# An antibody Fv against phosphoribosylglycinamide formyltransferase

A glutamate near the end of a helix marks this site on bacterial phosphoribosylglycinamide formyltransferase, with a loop just beyond it and a leucine-rich helical stretch alongside. The binder is an antibody Fv. Every structure and every effect on binding described here is computed by a predictive model, and none is measured.

Target sequence: MSIRTDIKTILAENDMSITNLAKLMTEASGKYYSQSNISQKLMRGTLKFEEAKLIGTLLGYELKYIRTKSYLN

Starting Fv: VH: QVQLQQSGPRLVRPSQTLSLTCAISGDSVSSRYAVWSWIRQSPSRGLEWLGRTFVLSEELNYYAVSVKSRITVNPDTSRNQFTLQLNSVTPEDTALYYCARTSMGISYGTIFEYWGQGTLVTVSS VL: QSALTQPASVSGSPGQSITISCTGTSSNIGGHYGVSWYQQHPDKAPKVLLYDDSKRPSGVSSRFSGSKSGNTASLTISGLQAEDQADYHCSSRDDDGIVVFGGGTKLTVL

Binder residues carry H: for the heavy chain or L: for the light chain, target residues have no prefix, and numbering is sequential along each chain. The glutamate is Glu27, approached by CDR-H2 and CDR-H3. The light chain lies against Thr26 and the loop around Tyr32, while CDR-H1 and CDR-H2 reach Thr57 and Leu58. Each trial modifies the incumbent, the best design so far, and is judged against it.

## The light-chain edge and the Glu27 helix

Trial 1 makes L:Y33S in CDR-L1, where the tyrosine rests against Thr26 and Tyr32. Honestly, the mutant looks like a wash in the prediction, and the incumbent stays. The serine finds no lasting partner, and the backbone hydrogen bonds around Ser29 and Gly30 rearrange. The ring appears dispensable despite its contacts.

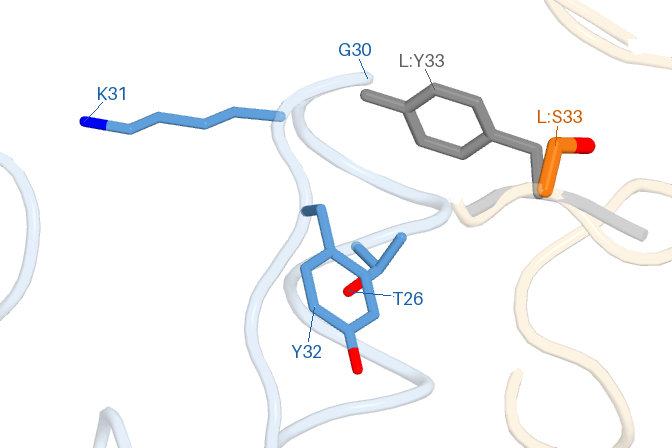
L:Y33S beside Thr26, Gly30, Lys31 and Tyr32, with the old side chain gray, the new one orange and target residues blue. In every panel, a dashed line is a polar contact in that particular model; the description keeps to bonds found in a majority of the models.

Trial 2 pairs H:M104R with H:I106Q in CDR-H3. The methionine lies across Leu24, Glu27 and Ala28, and the isoleucine grazes Lys23. For predicted binding, the pair is harmful and is dropped. H:Arg104 only brushes Glu27, H:Gln106 remains marginal, and H:Arg32 loses its hydrogen bond to the Leu58 backbone. Trading nonpolar packing for a charge that finds no salt bridge is a plausible cost, though neither mutation is tested alone.

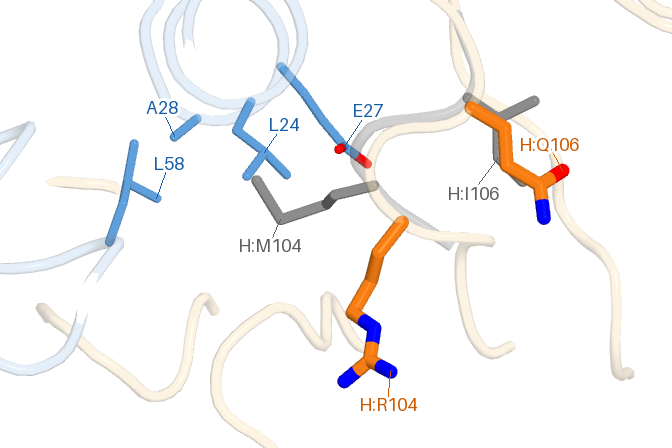
H:M104R and H:I106Q with Leu24, Glu27, Ala28 and Leu58.

Trial 3 combines H:T110R in CDR-H3 with L:R93A in CDR-L3. The threonine skims Glu27, while the arginine hydrogen-bonds to the backbone of Thr26 and Ser29. If you make both mutations, modelled binding goes down. H:Arg110 settles against Glu27 and bonds to its backbone, but L:Ala93 holds nothing, and H:Phe54 loses its packing with Leu58. The new bond may not repay those surrendered at the end of the helix.

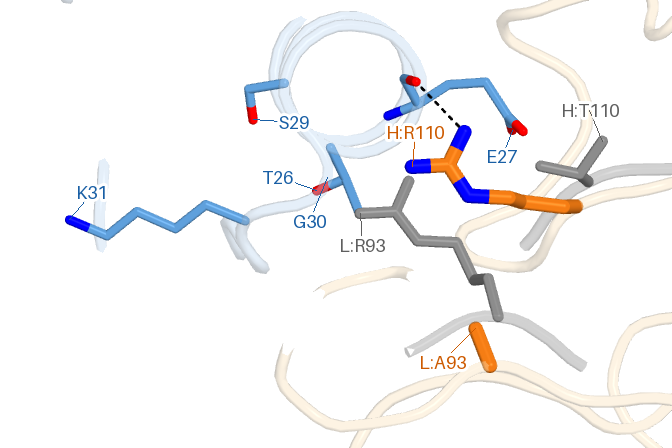
H:T110R and L:R93A with Thr26, Glu27, Ser29, Gly30 and Lys31.

Trial 4 makes H:Y33M in CDR-H1 and H:R52V in CDR-H2. The tyrosine contacts Leu24 and bonds to the Leu58 backbone, and the arginine bonds to the backbone of Glu27 and Ala28. Predicted affinity, with the incumbent as reference, decreases sharply. The variant cannot be placed reliably on the target, so its contacts are unknown. Neither new side chain can donate a hydrogen bond, which suggests that two attachment points go at once.

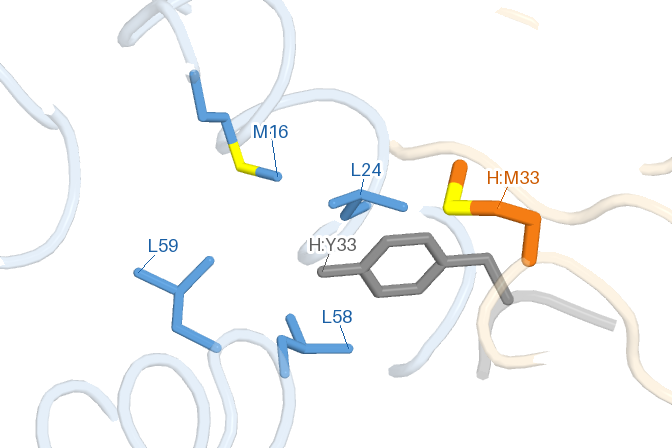
H:Y33M, with the variant laid onto the earlier design's pose, near Met16, Leu24, Leu58 and Leu59.

Trial 5 introduces H:S103H at a CDR-H3 serine on the fringe of Glu27. With this mutation, affinity is expected to stay put, and the starting design remains the incumbent. The histidine is just as peripheral, although H:Tyr62 gains a bond to the Ala28 backbone. This side chain probably lies too far out to matter much.

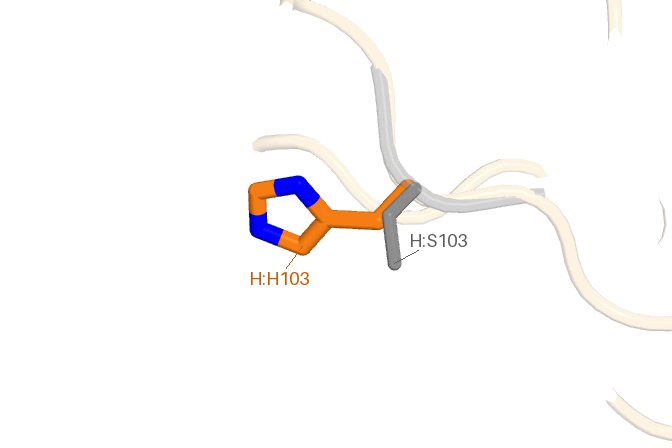
H:S103H, with no target residue close enough to be drawn.

## Ala28 and the loop through Gly30

Trial 6 joins H:F54Y in CDR-H2 to L:D95S in CDR-L3. The phenylalanine leans on Leu58, and the aspartate lightly touches Gly30 and Lys31. The double mutant looks like a wash in the model and is not kept. H:Tyr54 only grazes Thr57 and Leu58, and L:Ser95 skims Gly30. H:Arg52 gains a salt bridge with Glu27, while H:Tyr33 loses its bond to the Leu58 backbone, so gains and losses may cancel.

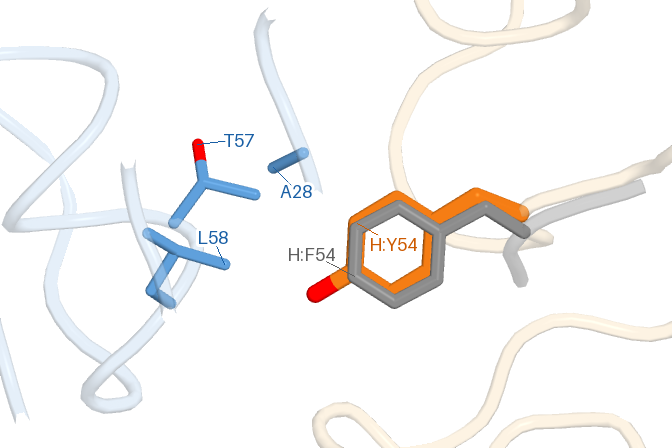
H:F54Y with Ala28, Thr57 and Leu58.

Trial 7 makes H:L60H in CDR-H2 and H:T110G in CDR-H3. The leucine sits against Ala28, and the threonine has slight contact with Glu27. For computed binding, the pair is beneficial, and this design becomes the incumbent. H:His60 spans Ala28, Ser29 and Leu54, H:Gly110 stays marginal, and H:Arg32 adds packing against Leu58 and Gly60. A flat, partly polar ring plausibly suits the boundary between a polar loop and a nonpolar helix face, but this trial cannot separate the mutations.

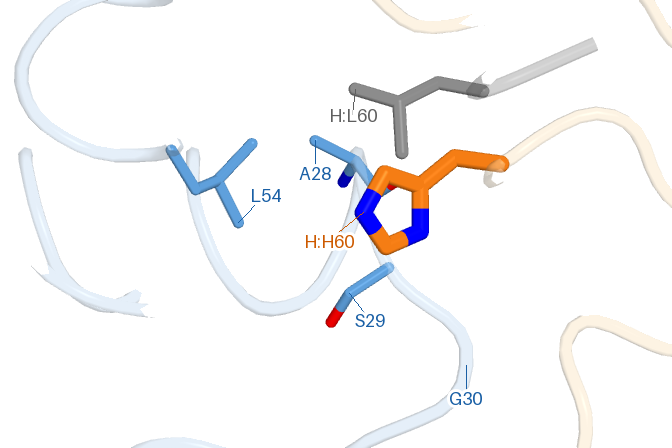
H:L60H with Ala28, Ser29, Gly30 and Leu54.

Trial 8 couples H:G109V in CDR-H3 with L:D96Y in CDR-L3. The glycine has no persistent target contact, and the aspartate shares a main-chain hydrogen bond with Gly30. If you make these mutations, predicted binding goes down. H:Val109 still engages nothing, L:Tyr96 merely brushes Gly30, and H:Tyr108 loses Ala22. Since the lost bond belongs to the backbone, the added bulk may act by reshaping one or both binder loops.

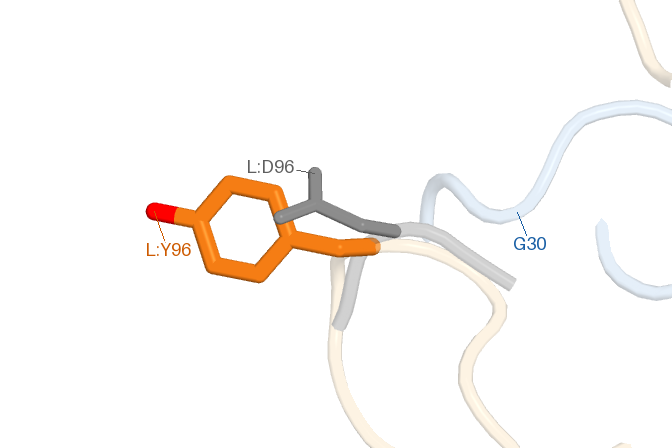
L:D96Y beside Gly30.

## Glu27 and its neighbours

Trial 9 places asparagines through H:R52N and H:G105N. The arginine bonds to the backbone of Glu27 and Ala28, while the CDR-H3 glycine bonds to Glu27 through its own backbone. Modelled affinity decreases relative to the incumbent. H:Asn52 hydrogen-bonds to Glu27 but not Ala28, and H:Asn105 only skims Asn20 and Lys23. Some packing appears around Glu27, but H:Arg32 loses its packing along Leu58, Leu59 and Gly60. Asparagine may be too short to replace the arginine, too bulky to replace the glycine, or both.

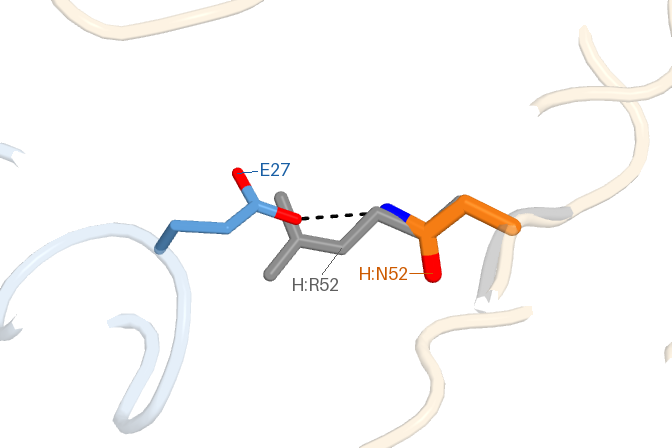
H:R52N beside Glu27, with the old binder laid onto the new pose.

Trial 10 makes H:V35L in CDR-H1 and H:I106S in CDR-H3. Both old residues graze Glu27, and the isoleucine also grazes Lys23. With these mutations, affinity is expected to increase, and both are carried forward. The new side chains remain at the margin of Glu27, so their own contacts do not explain the gain. Elsewhere, H:Glu59 forms a salt bridge with Lys53, H:Tyr33 packs against Leu58 and H:Phe54 meets Thr57, while CDR-H3 gives up contacts with Leu24 and Ala22. The Fv may be settling toward the Leu58 helix.

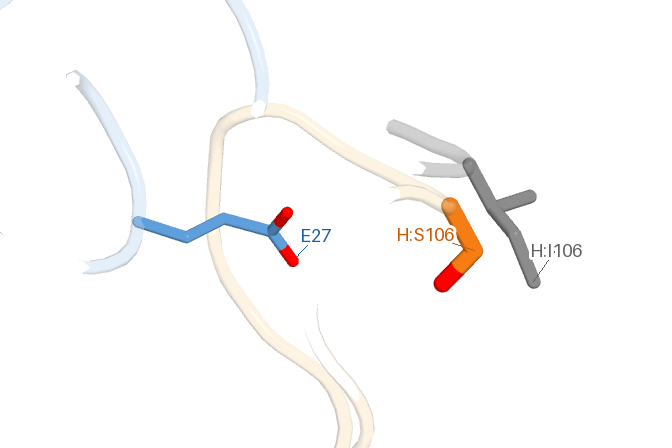
H:I106S beside Glu27.

## Across the two helices

Trial 11 alters CDR-H2 with H:F54I and H:E59K. The phenylalanine covers Ala28, Thr57 and Leu58, and the glutamate pairs with Lys53. Honestly, this mutant looks like a large step backward in the prediction. Neither new residue keeps a stable contact, and H:His60 comes away from Ala28, Ser29 and Leu54. Lysine would be repelled by Lys53, and isoleucine lacks the ring's reach, so either could contribute.

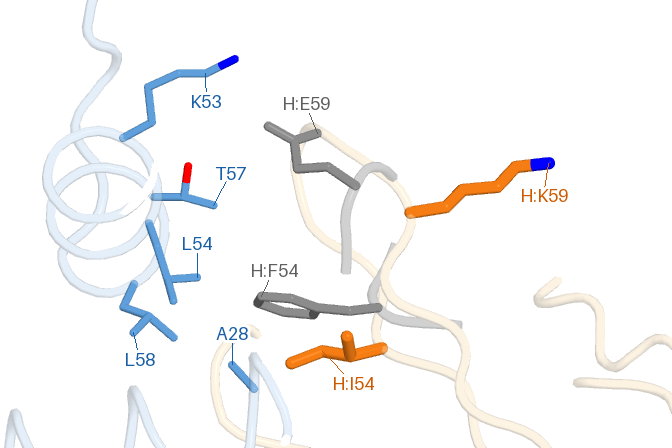
H:F54I and H:E59K with Ala28, Lys53, Leu54, Thr57 and Leu58.

Trial 12 combines H:R52Y with H:Y108K. The arginine holds the backbone of Glu27 and Ala28, and the CDR-H3 tyrosine lies over Lys23, Thr26 and Tyr32. For predicted binding, the combination is very harmful. H:Tyr52 retains the bond to Glu27 only, H:Lys108 finds no regular partner, and H:Leu56 and H:Tyr62 lose contacts too. A positive charge near Lys23 is probably a poor substitute for a broad ring, although losing the arginine could matter as much.

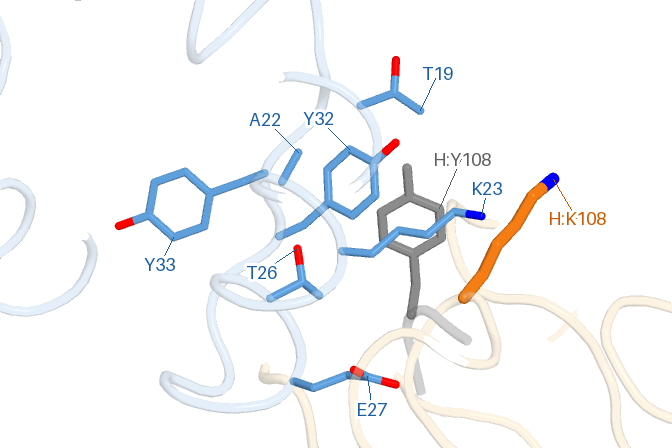
H:Y108K with Thr19, Ala22, Lys23, Thr26, Glu27, Tyr32 and Tyr33 of the target.

Trial 13 makes H:L35F and H:L56D. The first leucine just reaches Glu27, and the second, in CDR-H2, rests on Thr57. If you make this pair, computed binding goes down steeply. H:Phe35 presses against Glu27 and Ala28, but H:Asp56 disengages, and H:Tyr33 loses both Leu24 and its bond to the Leu58 backbone. The larger ring may wedge CDR-H1 out of position, and aspartate is ill suited to replace leucine's nonpolar contact.

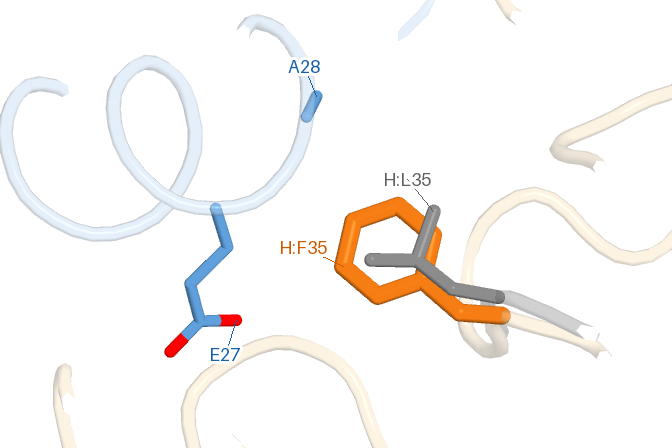
H:L35F with Glu27 and Ala28.

Trial 14 restores the original threonine with H:G110T, where the glycine lightly touches Glu27. Predicted affinity, taking the incumbent as reference, is maintained, and the glycine stays. The threonine makes no lasting contact. This points to H:L60H as the likelier source of the gain in trial 7, though the background has changed since then.

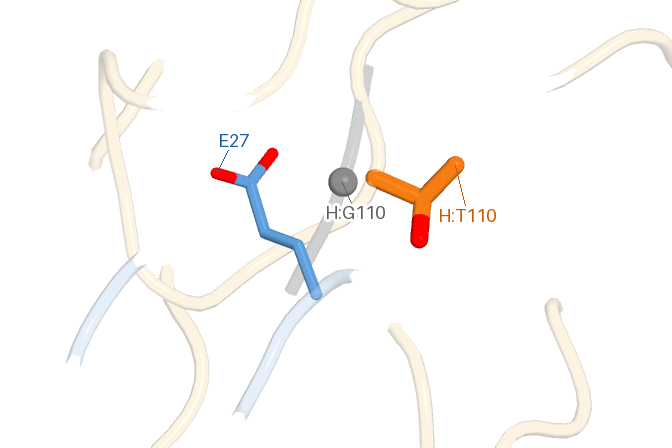
H:G110T beside Glu27.

Trial 15 makes H:F54W at the phenylalanine touching Ala28, Thr57 and Leu58. With this mutation, affinity is expected to increase, and the variant takes over as incumbent. Tryptophan keeps those partners and adds Leu54. H:His60 also gains a hydrogen bond to the Ala28 backbone, and the H:Gly110 backbone gains one to Glu27. The mutation is isolated, so the credit is its own, probably because the wider indole covers more of the nonpolar surface between the helices.

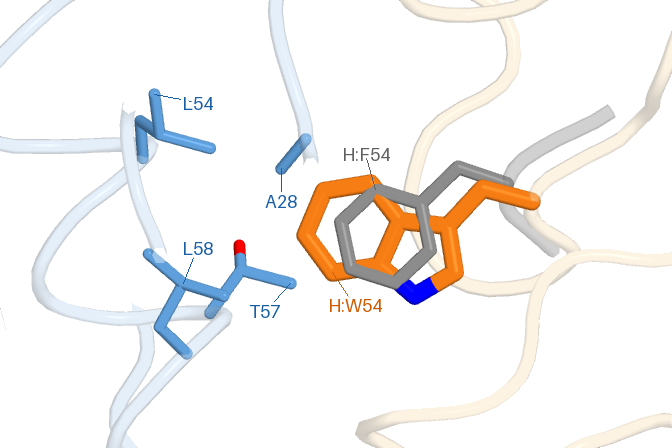
H:F54W with Ala28, Leu54, Thr57 and Leu58.

Trial 16 pairs H:W54L with H:S107G. The tryptophan spans Ala28, Leu54, Thr57 and Leu58, while the CDR-H3 serine brushes Glu27. The mutant looks like a step backward in the model and is set aside. H:Leu54 reaches only Ala28, H:Gly107 has no consistent contact, and H:Gly110 loses its bond to Glu27. L:Lys55 no longer sits close to the like-charged Lys23, but that relief apparently cannot offset reduced coverage or a possibly looser CDR-H3.

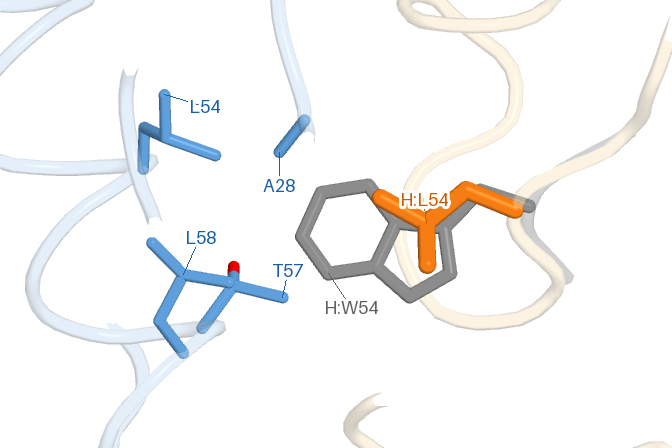
H:W54L with Ala28, Leu54, Thr57 and Leu58.

## The interface as a whole

The best design is that of trial 15, which carries H:V35L, H:F54W, H:L60H, H:I106S and H:T110G and is predicted to bind far better than the start.

Final Fv: VH: QVQLQQSGPRLVRPSQTLSLTCAISGDSVSSRYALWSWIRQSPSRGLEWLGRTWVLSEEHNYYAVSVKSRITVNPDTSRNQFTLQLNSVTPEDTALYYCARTSMGSSYGGIFEYWGQGTLVTVSS VL: QSALTQPASVSGSPGQSITISCTGTSSNIGGHYGVSWYQQHPDKAPKVLLYDDSKRPSGVSSRFSGSKSGNTASLTISGLQAEDQADYHCSSRDDDGIVVFGGGTKLTVL

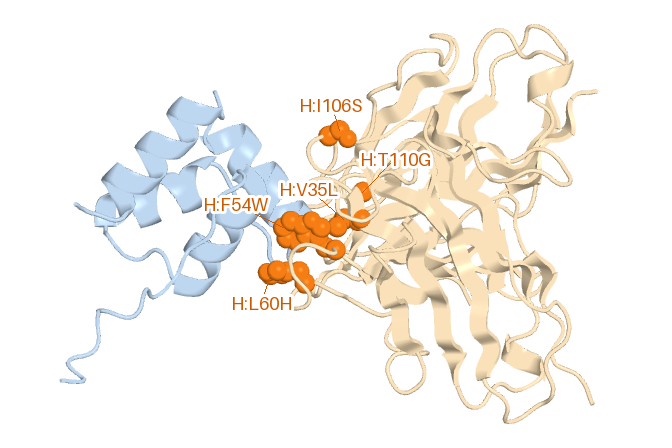
The whole final complex, with the target pale blue, the binder pale orange and side chains that differ from the start as orange spheres.

The predictions favor a large aromatic residue at H:54 over Ala28, Leu54, Thr57 and Leu58. Tryptophan beats phenylalanine directly, while among paired mutations tyrosine holds level and isoleucine and leucine fall behind. Around that ring, the favored design has histidine at H:60, leucine at H:56 against Thr57, and an acid at H:59 facing Lys53.

They also favor side chains that donate hydrogen bonds to exposed target backbone: H:Arg52 at Glu27 and Ala28, L:Arg93 at Thr26 and Ser29, and H:Tyr33 at Leu58. Every variant lacking H:Arg52 fares worse, though always with a second mutation. Along the Glu27 helix, the preference is for uncharged packing from H:Met104 and H:Tyr108.

The changes to avoid, on the evidence of paired mutations, are charges at H:56, H:104 or H:108, charge reversal at H:59, a ring at H:35, and added bulk at H:Gly105, H:Gly109 or L:Asp96. The predictions leave room for serine at L:33, histidine at H:103, and either glycine or threonine at H:110.